The target was a bifunctional adenosylcobalamin biosynthesis protein from Pseudomonadota.

Target sequence: MTATLVLGGARSGKTGHALELARASGLTKFMIVTAPALDRSMASRIARHRAERENDTWTVFEEETDIARLLRRIARPDRVVVIDCLTLWLSNLFFQDRDLSHEAEQLAAALAEAEGQIVAISNEIGLGVSPPTQLGNDFRDAQGLINQRIARACTQVVFVAAGLPLKLK

Starting nanobody, numbered sequentially along the chain: QVQLVESGGGLVQAGGSLRLSCAASGFDVGEAINAWYRQAPGKEREWVAAIAMAGSLTKYADSVKGRFTISRDNAKNTVYLQMNSLKPEDTAVYYCYVLYDGDYWGQGTQVTVSA

Predicted structure:
């Protein structure tokens, strides 16, 4: 059983790589979408994912916050679960003033216990200088800490830049 | 290139309302955290409101809760700040802010609230 964290910047190709990993598994494909379907940008994103999956069958769950609980319920040895994505998940938690360290530990535990294959997508943000705002610094710090904790729980970590994957772990 | 253009500022009497707009280009506003900041003369720039990437969650500074509403129209790629029950202490330059692959600022729009 394998848990892979796929990192990359905006428009890096990380989603495409995550989908490729899922297809290569040969397993029954499940997706956890962490953005509400009511967001028009997310509706366009969902439609794009369906086009990319034209000759595949996917079961899609929408869960904004309790992805660890959902993962424990749907991960099975014959399944691959793609989590799209941890950045939106973090944004949801951040704006709800959730305990981000606790939430990261719960997800890390679920990944360690999971059967089958898991592929989690997350942004790498905050290269370069720190933002001049408390909001920007707090979010960047939270994303970095969550990425570090989830990377420790994952068996593989891949950084995607310019459409090219680099295995980090 | 990321660009942010604010509009909708002006002079208004206390108790009045204004709606600020931040038209964005170069990225999708739904893929970023969007916020409004303001800076009164002689004071530090302060956070006013923020909207999450998904658009369903918002946060507000205590000084504006119940009076201001941040919102977003992804089809127009525009973020709004509806300001109601305006007070003289709301007088400031209001800045659109975006956290995306870095941080970006608009040039600001003046809001002046007369007693």
């Amino acid at each position: 059983m394998t848990a892979t964290l796929v990192l990359g910047g905006a428009r890096s190709g990380k989603t495409g790589h995550a989908l490729e990993l899922a297809r290569a598994s040969g397993l029954t494909k499940f997706m956890i979408v962490t953005a509400p379907a009511l967001d028009r940008s997310m509706a366009s994103r969902i439609a794009r994912h369906r086009a990319e999956r034209e000759n595949d069958t996917w079961t899609v769950f929408e869960e904004e916050t309790d992805i660890a609980r959902l993962l424990r319920r749907i991960a099975r040895p014959d399944r691959v679960v793609v989590i799209d994505c941890l950045t939106l998940w973090l944004s949801n938690l951040f704006f709800q003033d959730r305990d981000l360290s606790h939430e990261a530990e719960q997800l890390a535990a679920a990944l360690a216990e999971a059967e089958g294959q898991i592929v989690a997508i997350s942004n790498e943000i905050g290269l370069g200088v720190s933002p001049p705002t408390q909001l920007g610094n707090d979010f960047r710090d939270a994303q970095g800490l969550i990425n570090q904790r989830i990377a420790r729980a994952c068996t593989q970590v891949v950084f995607v830049a310019a459409g090219l994957p680099l295995k980090l772990k | 290139q990321v660009q942010l253009v604010e509009s909708g500022g002006g002079l208004v009497q206390a108790g009045g309302s204004l709606r600020l707009s931040c038209a964005a280009s170069g990225f999708d506003v739904g893929e970023a955290i969007n916020a409004w900041y303001r800076q009164a003369p002689g004071k530090e720039r302060e956070w006013v409101a923020a909207i999450a990437m998904a658009g369903s969650l918002t946060k507000y500074a205590d000084s504006v809760k119940g009076r201001f509403t941040i919102s977003r129209d992804n089809a127009k790629n525009t973020v709004y700040l509806q300001m109601n029950s305006l007070k003289p202490e709301d007088t400031a330059v209001y800045y659109c802010y975006v956290l995306y692959d870095g941080d970006y600022w608009g040039q600001g729009t003046q809001v002046t609230v007369s007693a």

Every structure and effect on binding described here was predicted by computer, and none was measured.

## Trial 1: Y97R

The CDR3 substitution Y97R was predicted to impair binding. The binder's Y97 had rested against target T133 and formed a hydrogen bond with it. With arginine there, the complex could not be modelled reliably, so the new contacts were unknown. A flexible, positively charged side chain may have been a poor replacement for a flat ring at this site. The starting sequence remained the working design.

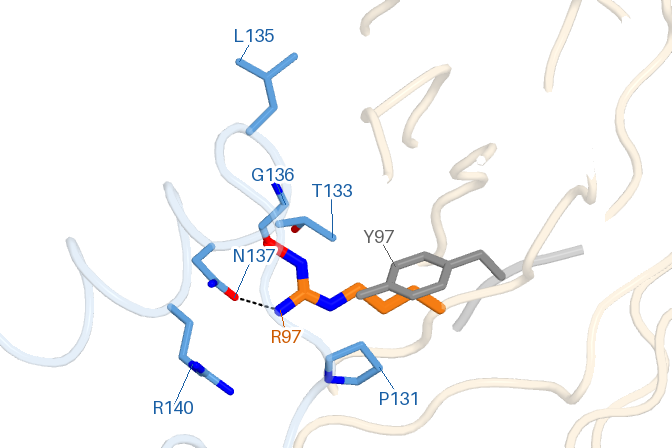
Y97R near target P131, T133, L135, G136, N137 and R140, with the old side chain in gray, the new one in orange and the target's residues in blue. Here and below, any dashes link polar atoms that lie close in one sampled model; the description keeps to bonds found in a majority of the models.

## Trial 2: L57I

In CDR2, L57I was predicted to weaken binding and was dropped. The leucine had lain against N92, F95 and Q96 on a target helix, whereas the isoleucine variant gave no dependable binding geometry. The two side chains are equally large and similarly hydrophobic, but isoleucine branches closer to the backbone, so shape was the likely difficulty.

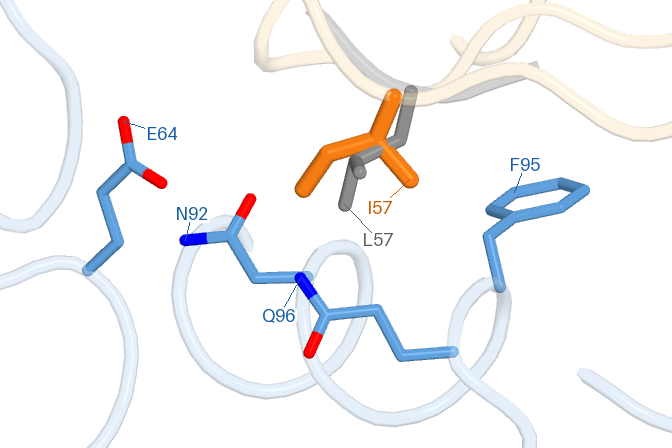
L57I with target E64, N92, F95 and Q96.

## Trial 3: Y97W

Y97W left predicted binding essentially unchanged. Tryptophan gave up the hydrogen bond to target T133 but still leaned on that residue, and its larger ring reached target L135 and G136. The added packing may have offset the lost bond. Set beside trial 1, this suggested that an aromatic ring mattered more here than the tyrosine hydroxyl. The working design kept Y97.

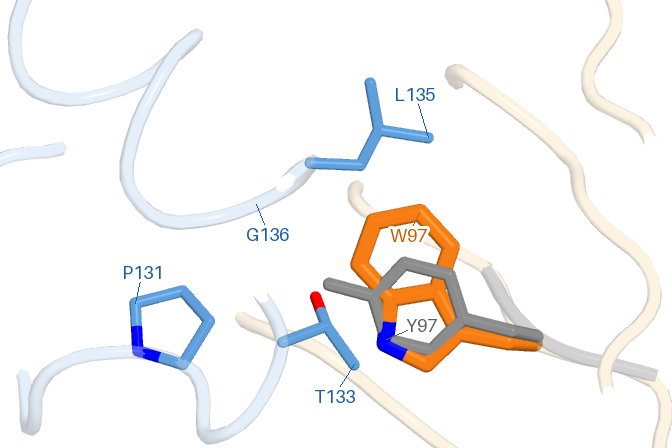
Y97W with target P131, T133, L135 and G136.

## Trial 4: L57Y

L57Y was predicted to improve binding, and the variant became the working design. Tyrosine preserved the leucine's contacts with target N92, F95 and Q96, extended to target E64, and formed hydrogen bonds with E64 and Q96. This patch surrounds a phenylalanine with polar side chains, which plausibly suited a residue offering both a broad ring and a polar tip.

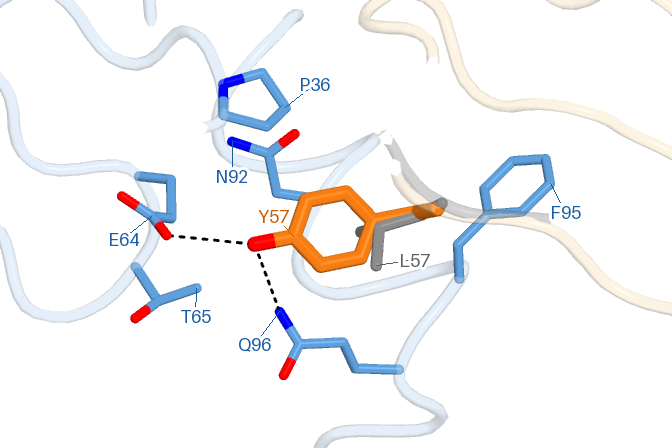
L57Y among target P36, E64, T65, N92, F95 and Q96.

## Trial 5: S56T/D103F

Together, S56T in CDR2 and D103F in CDR3 were predicted to improve binding, and both were carried forward. The binder's S56 had made no consistent contact with the target, and T56 only grazed target P36. At binder position 103, aspartate had sat against target P131 and P132, while phenylalanine covered these and also V129 and S130. Meanwhile, the binder's Y57 lost its hydrogen bond to target Q96.

A loop of valine and prolines offers a largely nonpolar surface, which should suit a ring better than a carboxylate. That made D103F the more obvious explanation, but neither substitution was tested alone, so the gain belonged to the pair.

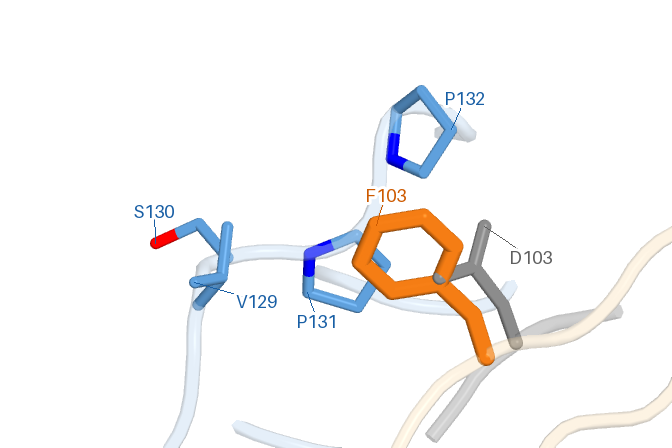
D103F beside target V129, S130, P131 and P132.

## Trial 6: G26S

The CDR1 substitution G26S had no appreciable effect on predicted binding and was not kept. Glycine and serine alike made only marginal contact with target R11. At this edge of the interface, a small polar side chain apparently had little to gain or disturb.

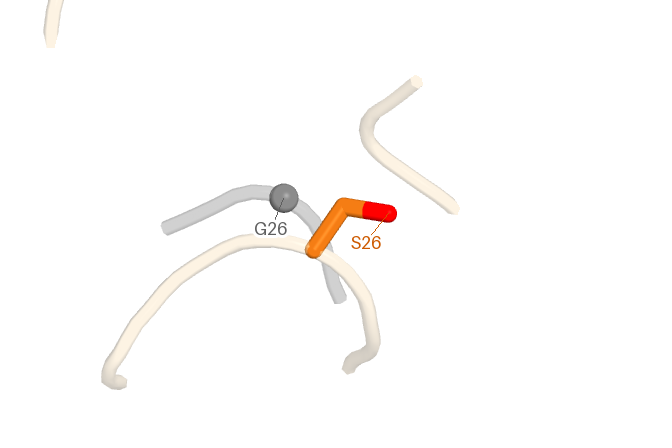
G26S, with no target residue near enough to be drawn.

## Trial 7: Y100L

With Y100L in CDR3, predicted binding stayed about level. The tyrosine had rested on target A10, whereas leucine lost that contact and merely brushed target I125. The ring's contact with A10 therefore seemed to contribute little, a reminder that a residue can touch the target without being essential. Y100 stayed in the working design.

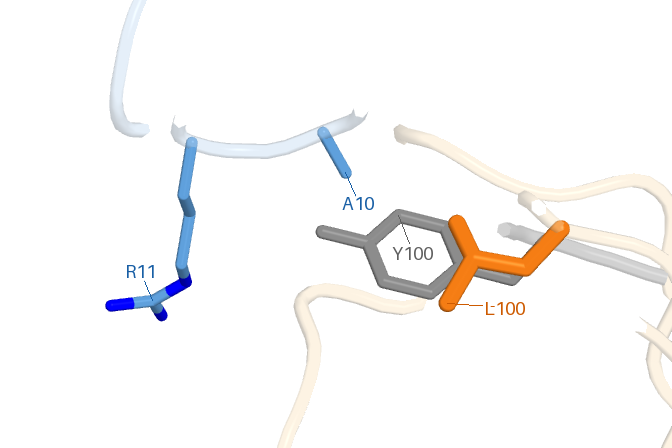
Y100L near target A10 and R11.

## Trial 8: A54G

A54G, in CDR2, was predicted to improve binding and entered the working design. By this stage the alanine was only in light contact with target D39, L88 and N92, and glycine was just as lightly engaged with target A35, P36, D39 and N92.

The more telling changes involved its neighbours. The binder's A52 gained packing against target S91, and its T56 now lay against target E64 and formed a hydrogen bond with it, while Y57 lost its own bond to E64. Removing a methyl group, or gaining glycine's backbone freedom, may have let CDR2 settle more snugly against the target.

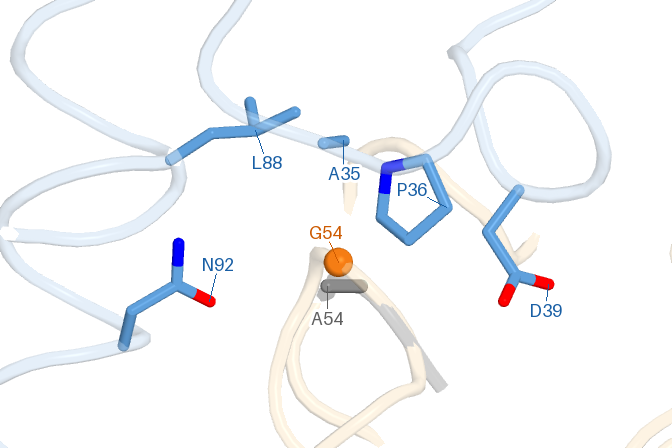
A54G with target A35, P36, D39, L88 and N92.

## Trial 9: A50T/G54Y

The CDR2 pair A50T/G54Y was predicted to impair binding severely and was discarded. The binder's A50 had sat against target F95, and G54 had skimmed target A35, P36, D39 and N92. No trustworthy arrangement of the complex emerged for the variant. Both substitutions added bulk where a very small residue had faced the target, so either could have caused crowding, and this trial could not separate them.

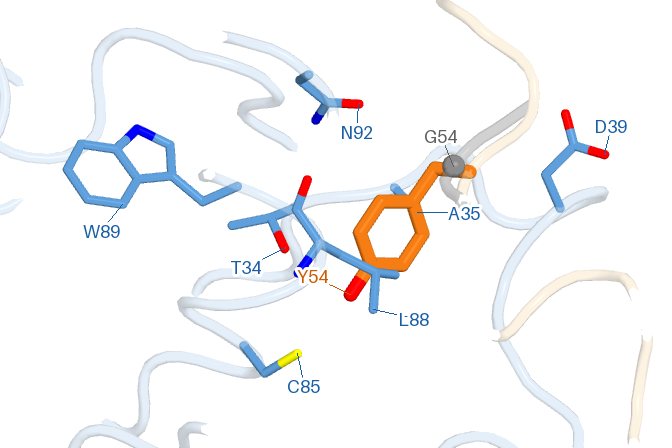
G54Y laid onto the earlier design's pose, among target T34, A35, D39, C85, L88, W89 and N92.

## Trial 10: I51D

Predicted binding was greatly impaired by I51D, also in CDR2, and the working design stood. The isoleucine had hardly touched target F95, and the aspartate variant could not be placed on the target with confidence. So faint a contact did not explain so large a loss. In nanobodies this residue usually points into the domain's core, and burying a charge there may have unsettled the support for CDR2.

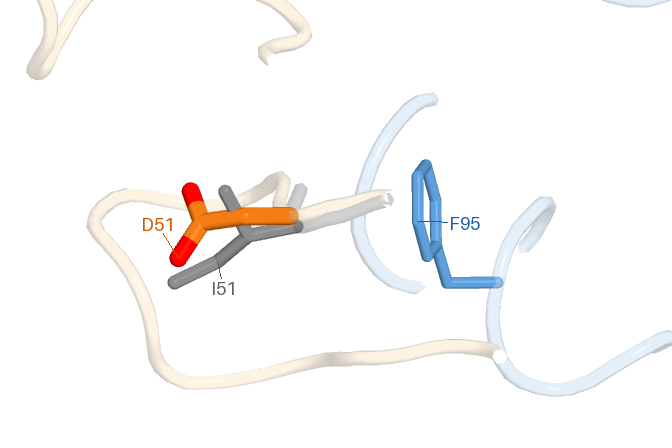
I51D laid onto the earlier design's pose, near target F95.

## Trial 11: Y57L

Y57L, which restored the original residue, was predicted to impair binding, so tyrosine was retained. Leucine still met target N92, F95 and Q96 but fell short of target E64. Elsewhere, the hydrogen bonds from binder T56 to target E64 and from binder E31 to target S41 disappeared, as did the packing of binder A52 on target S91. A new contact between binder D101 and target A10 evidently did not compensate.

Tyrosine was thus favored even after its own hydrogen bonds had gone in trials 5 and 8. Its advantage probably lay in its reach and in how it seated the surrounding loop.

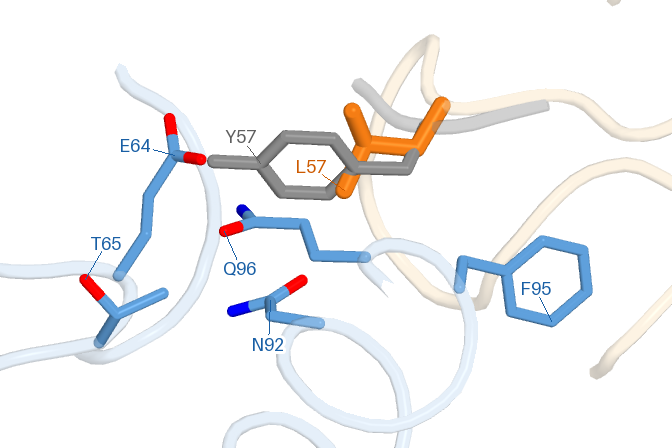
Y57L with target E64, T65, N92, F95 and Q96.

## Trial 12: A50V

On its own, A50V was predicted to impair binding sharply and was rejected. Alanine had fitted against target F95, while valine left the binding geometry unresolved. Valine is the more hydrophobic residue, but there was probably no room for its branched side chain beside the target's ring. Since threonine has much the same shape, A50T could have sufficed for the loss in trial 9, though that did not clear G54Y.

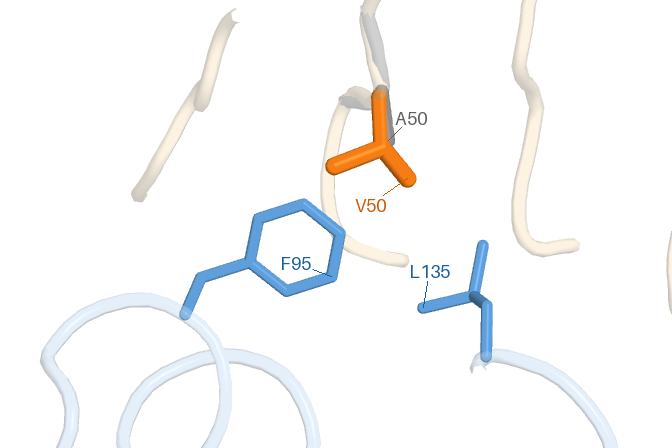
A50V laid onto the earlier design's pose, beside target F95 and L135.

## Trial 13: I51L/F103W

I51L/F103W was predicted to leave binding much as it was, and neither substitution was adopted. Like isoleucine, leucine at binder position 51 only grazed target F95. Tryptophan at 103 kept the packing on target S130, P131 and P132, lost it on V129, and formed hydrogen bonds to the backbone of V129 and S130. The binder's D101 also came to rest on target A10.

Both positions appeared to accept a chemically similar residue, although opposing effects could have cancelled. The extra hydrogen bonds brought no net gain for the pair.

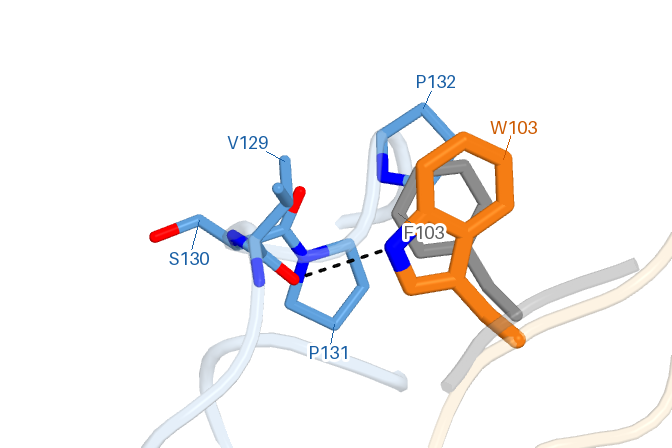
F103W with target V129, S130, P131 and P132.

## Trial 14: Y97R/F103Y

For the CDR3 pair Y97R/F103Y, the prediction was a large impairment of binding, and the working design was unchanged. The binder's Y97 had supplied packing and a hydrogen bond at target T133, and F103 had covered the target loop from V129 to P132. The variant yielded no credible complex to compare with these. Y97R was the likelier cause, having been unfavorable alone in trial 1, but a contribution from F103Y could not be excluded.

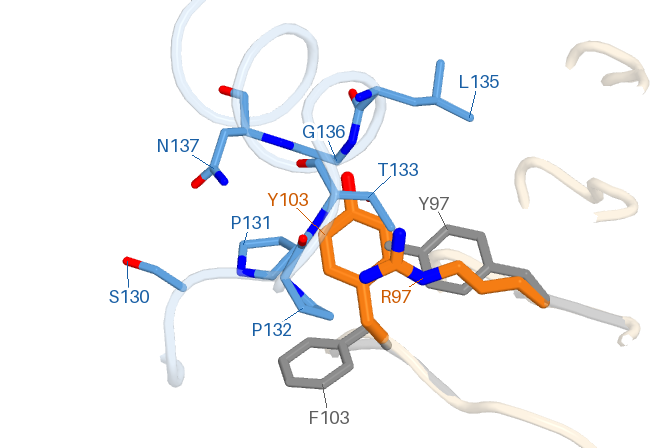
Y97R/F103Y laid onto the earlier design's pose, with target S130, P131, P132, T133, L135, G136 and N137.

## Trial 15: G54L

G54L was predicted to impair binding, and glycine stayed. Locally, leucine looked attractive: it replaced glycine's glancing contacts with packing on target P36, E64 and N92, and the binder's Y57 regained its hydrogen bonds to target E64 and Q96. In CDR1, however, D28 lost its packing on target M42, and E31 lost both its packing and its hydrogen bond at target S41.

The larger side chain may have shifted the binder enough to lift CDR1 away. This agreed with the preference for glycine over alanine, and illustrated why a substitution has to be judged across the whole interface.

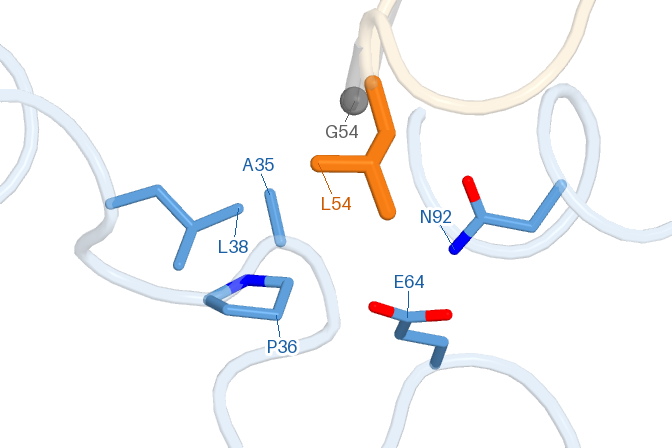
G54L with target A35, P36, L38, E64 and N92.

## Trial 16: I33E

The CDR1 substitution I33E was predicted to impair binding heavily and was not carried forward. The isoleucine had nestled against target F95 and F139, and with glutamate no reliable complex was obtained. Placing a carboxylate against these rings would probably sacrifice hydrophobic packing and strip water from a charge without offering it a partner.

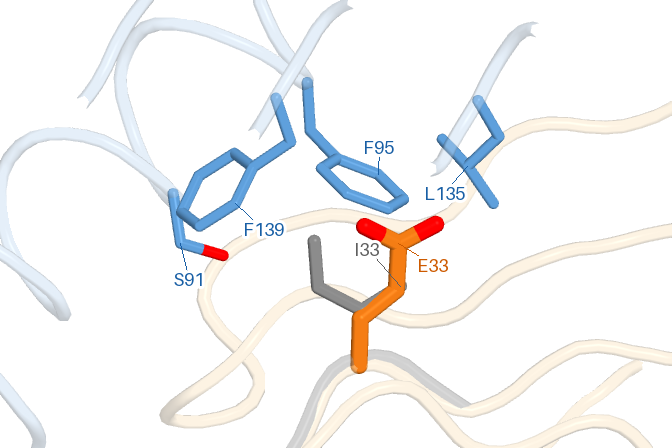
I33E laid onto the earlier design's pose, among target S91, F95, L135 and F139.

## The final design

The best design was the one reached in trial 8, carrying A54G/S56T/L57Y/D103F. Its predicted binding was far better than that of the starting nanobody, although the modelled interface was only moderately confident.

Final sequence: QVQLVESGGGLVQAGGSLRLSCAASGFDVGEAINAWYRQAPGKEREWVAAIAMGGTYTKYADSVKGRFTISRDNAKNTVYLQMNSLKPEDTAVYYCYVLYDGFYWGQGTQVTVSA

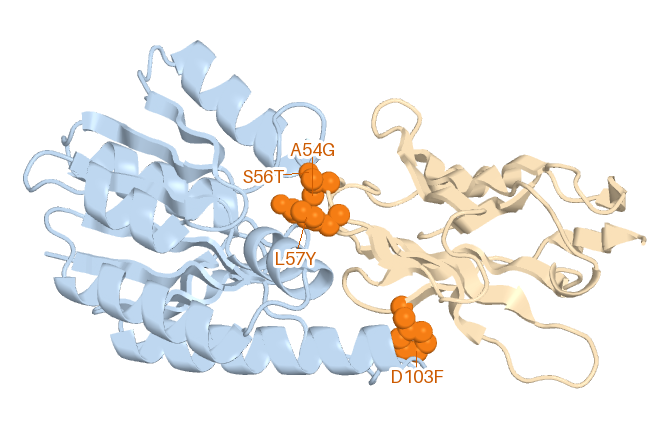
The whole final complex, with the target in pale blue, the binder in pale orange and the side chains that differ from the start as orange spheres.

## What the predictions favor

The predictions favored a close, nonpolar fit around target F95 and F139. On the binder, this meant a hydrophobic residue at 33 and a small one at 50, as in I33 and A50. Binder A52, M53 and L99 also lined this region, and K59 formed a salt bridge with target D97, but these were never varied. Behind them, binder position 51 appeared to need an aliphatic side chain.

Along the rest of CDR2, the preference was for glycine at 54 and tyrosine at 57, the latter spanning target E64, N92, F95 and Q96. That arrangement went with a hydrogen bond from binder T56 to target E64 and with CDR1 contacts at target S41 and M42. In CDR3, the predictions favored tyrosine or tryptophan at 97 against target T133. An aromatic residue at 103 also appeared to suit the target loop from V129 to P132, though it was only tested alongside other substitutions. Binder positions 26 and 100 were indifferent to the changes tried.

The predictions argued against acidic residues at binder positions 33 and 51, arginine at 97, added bulk at 50 or 54, and leucine or isoleucine in place of Y57.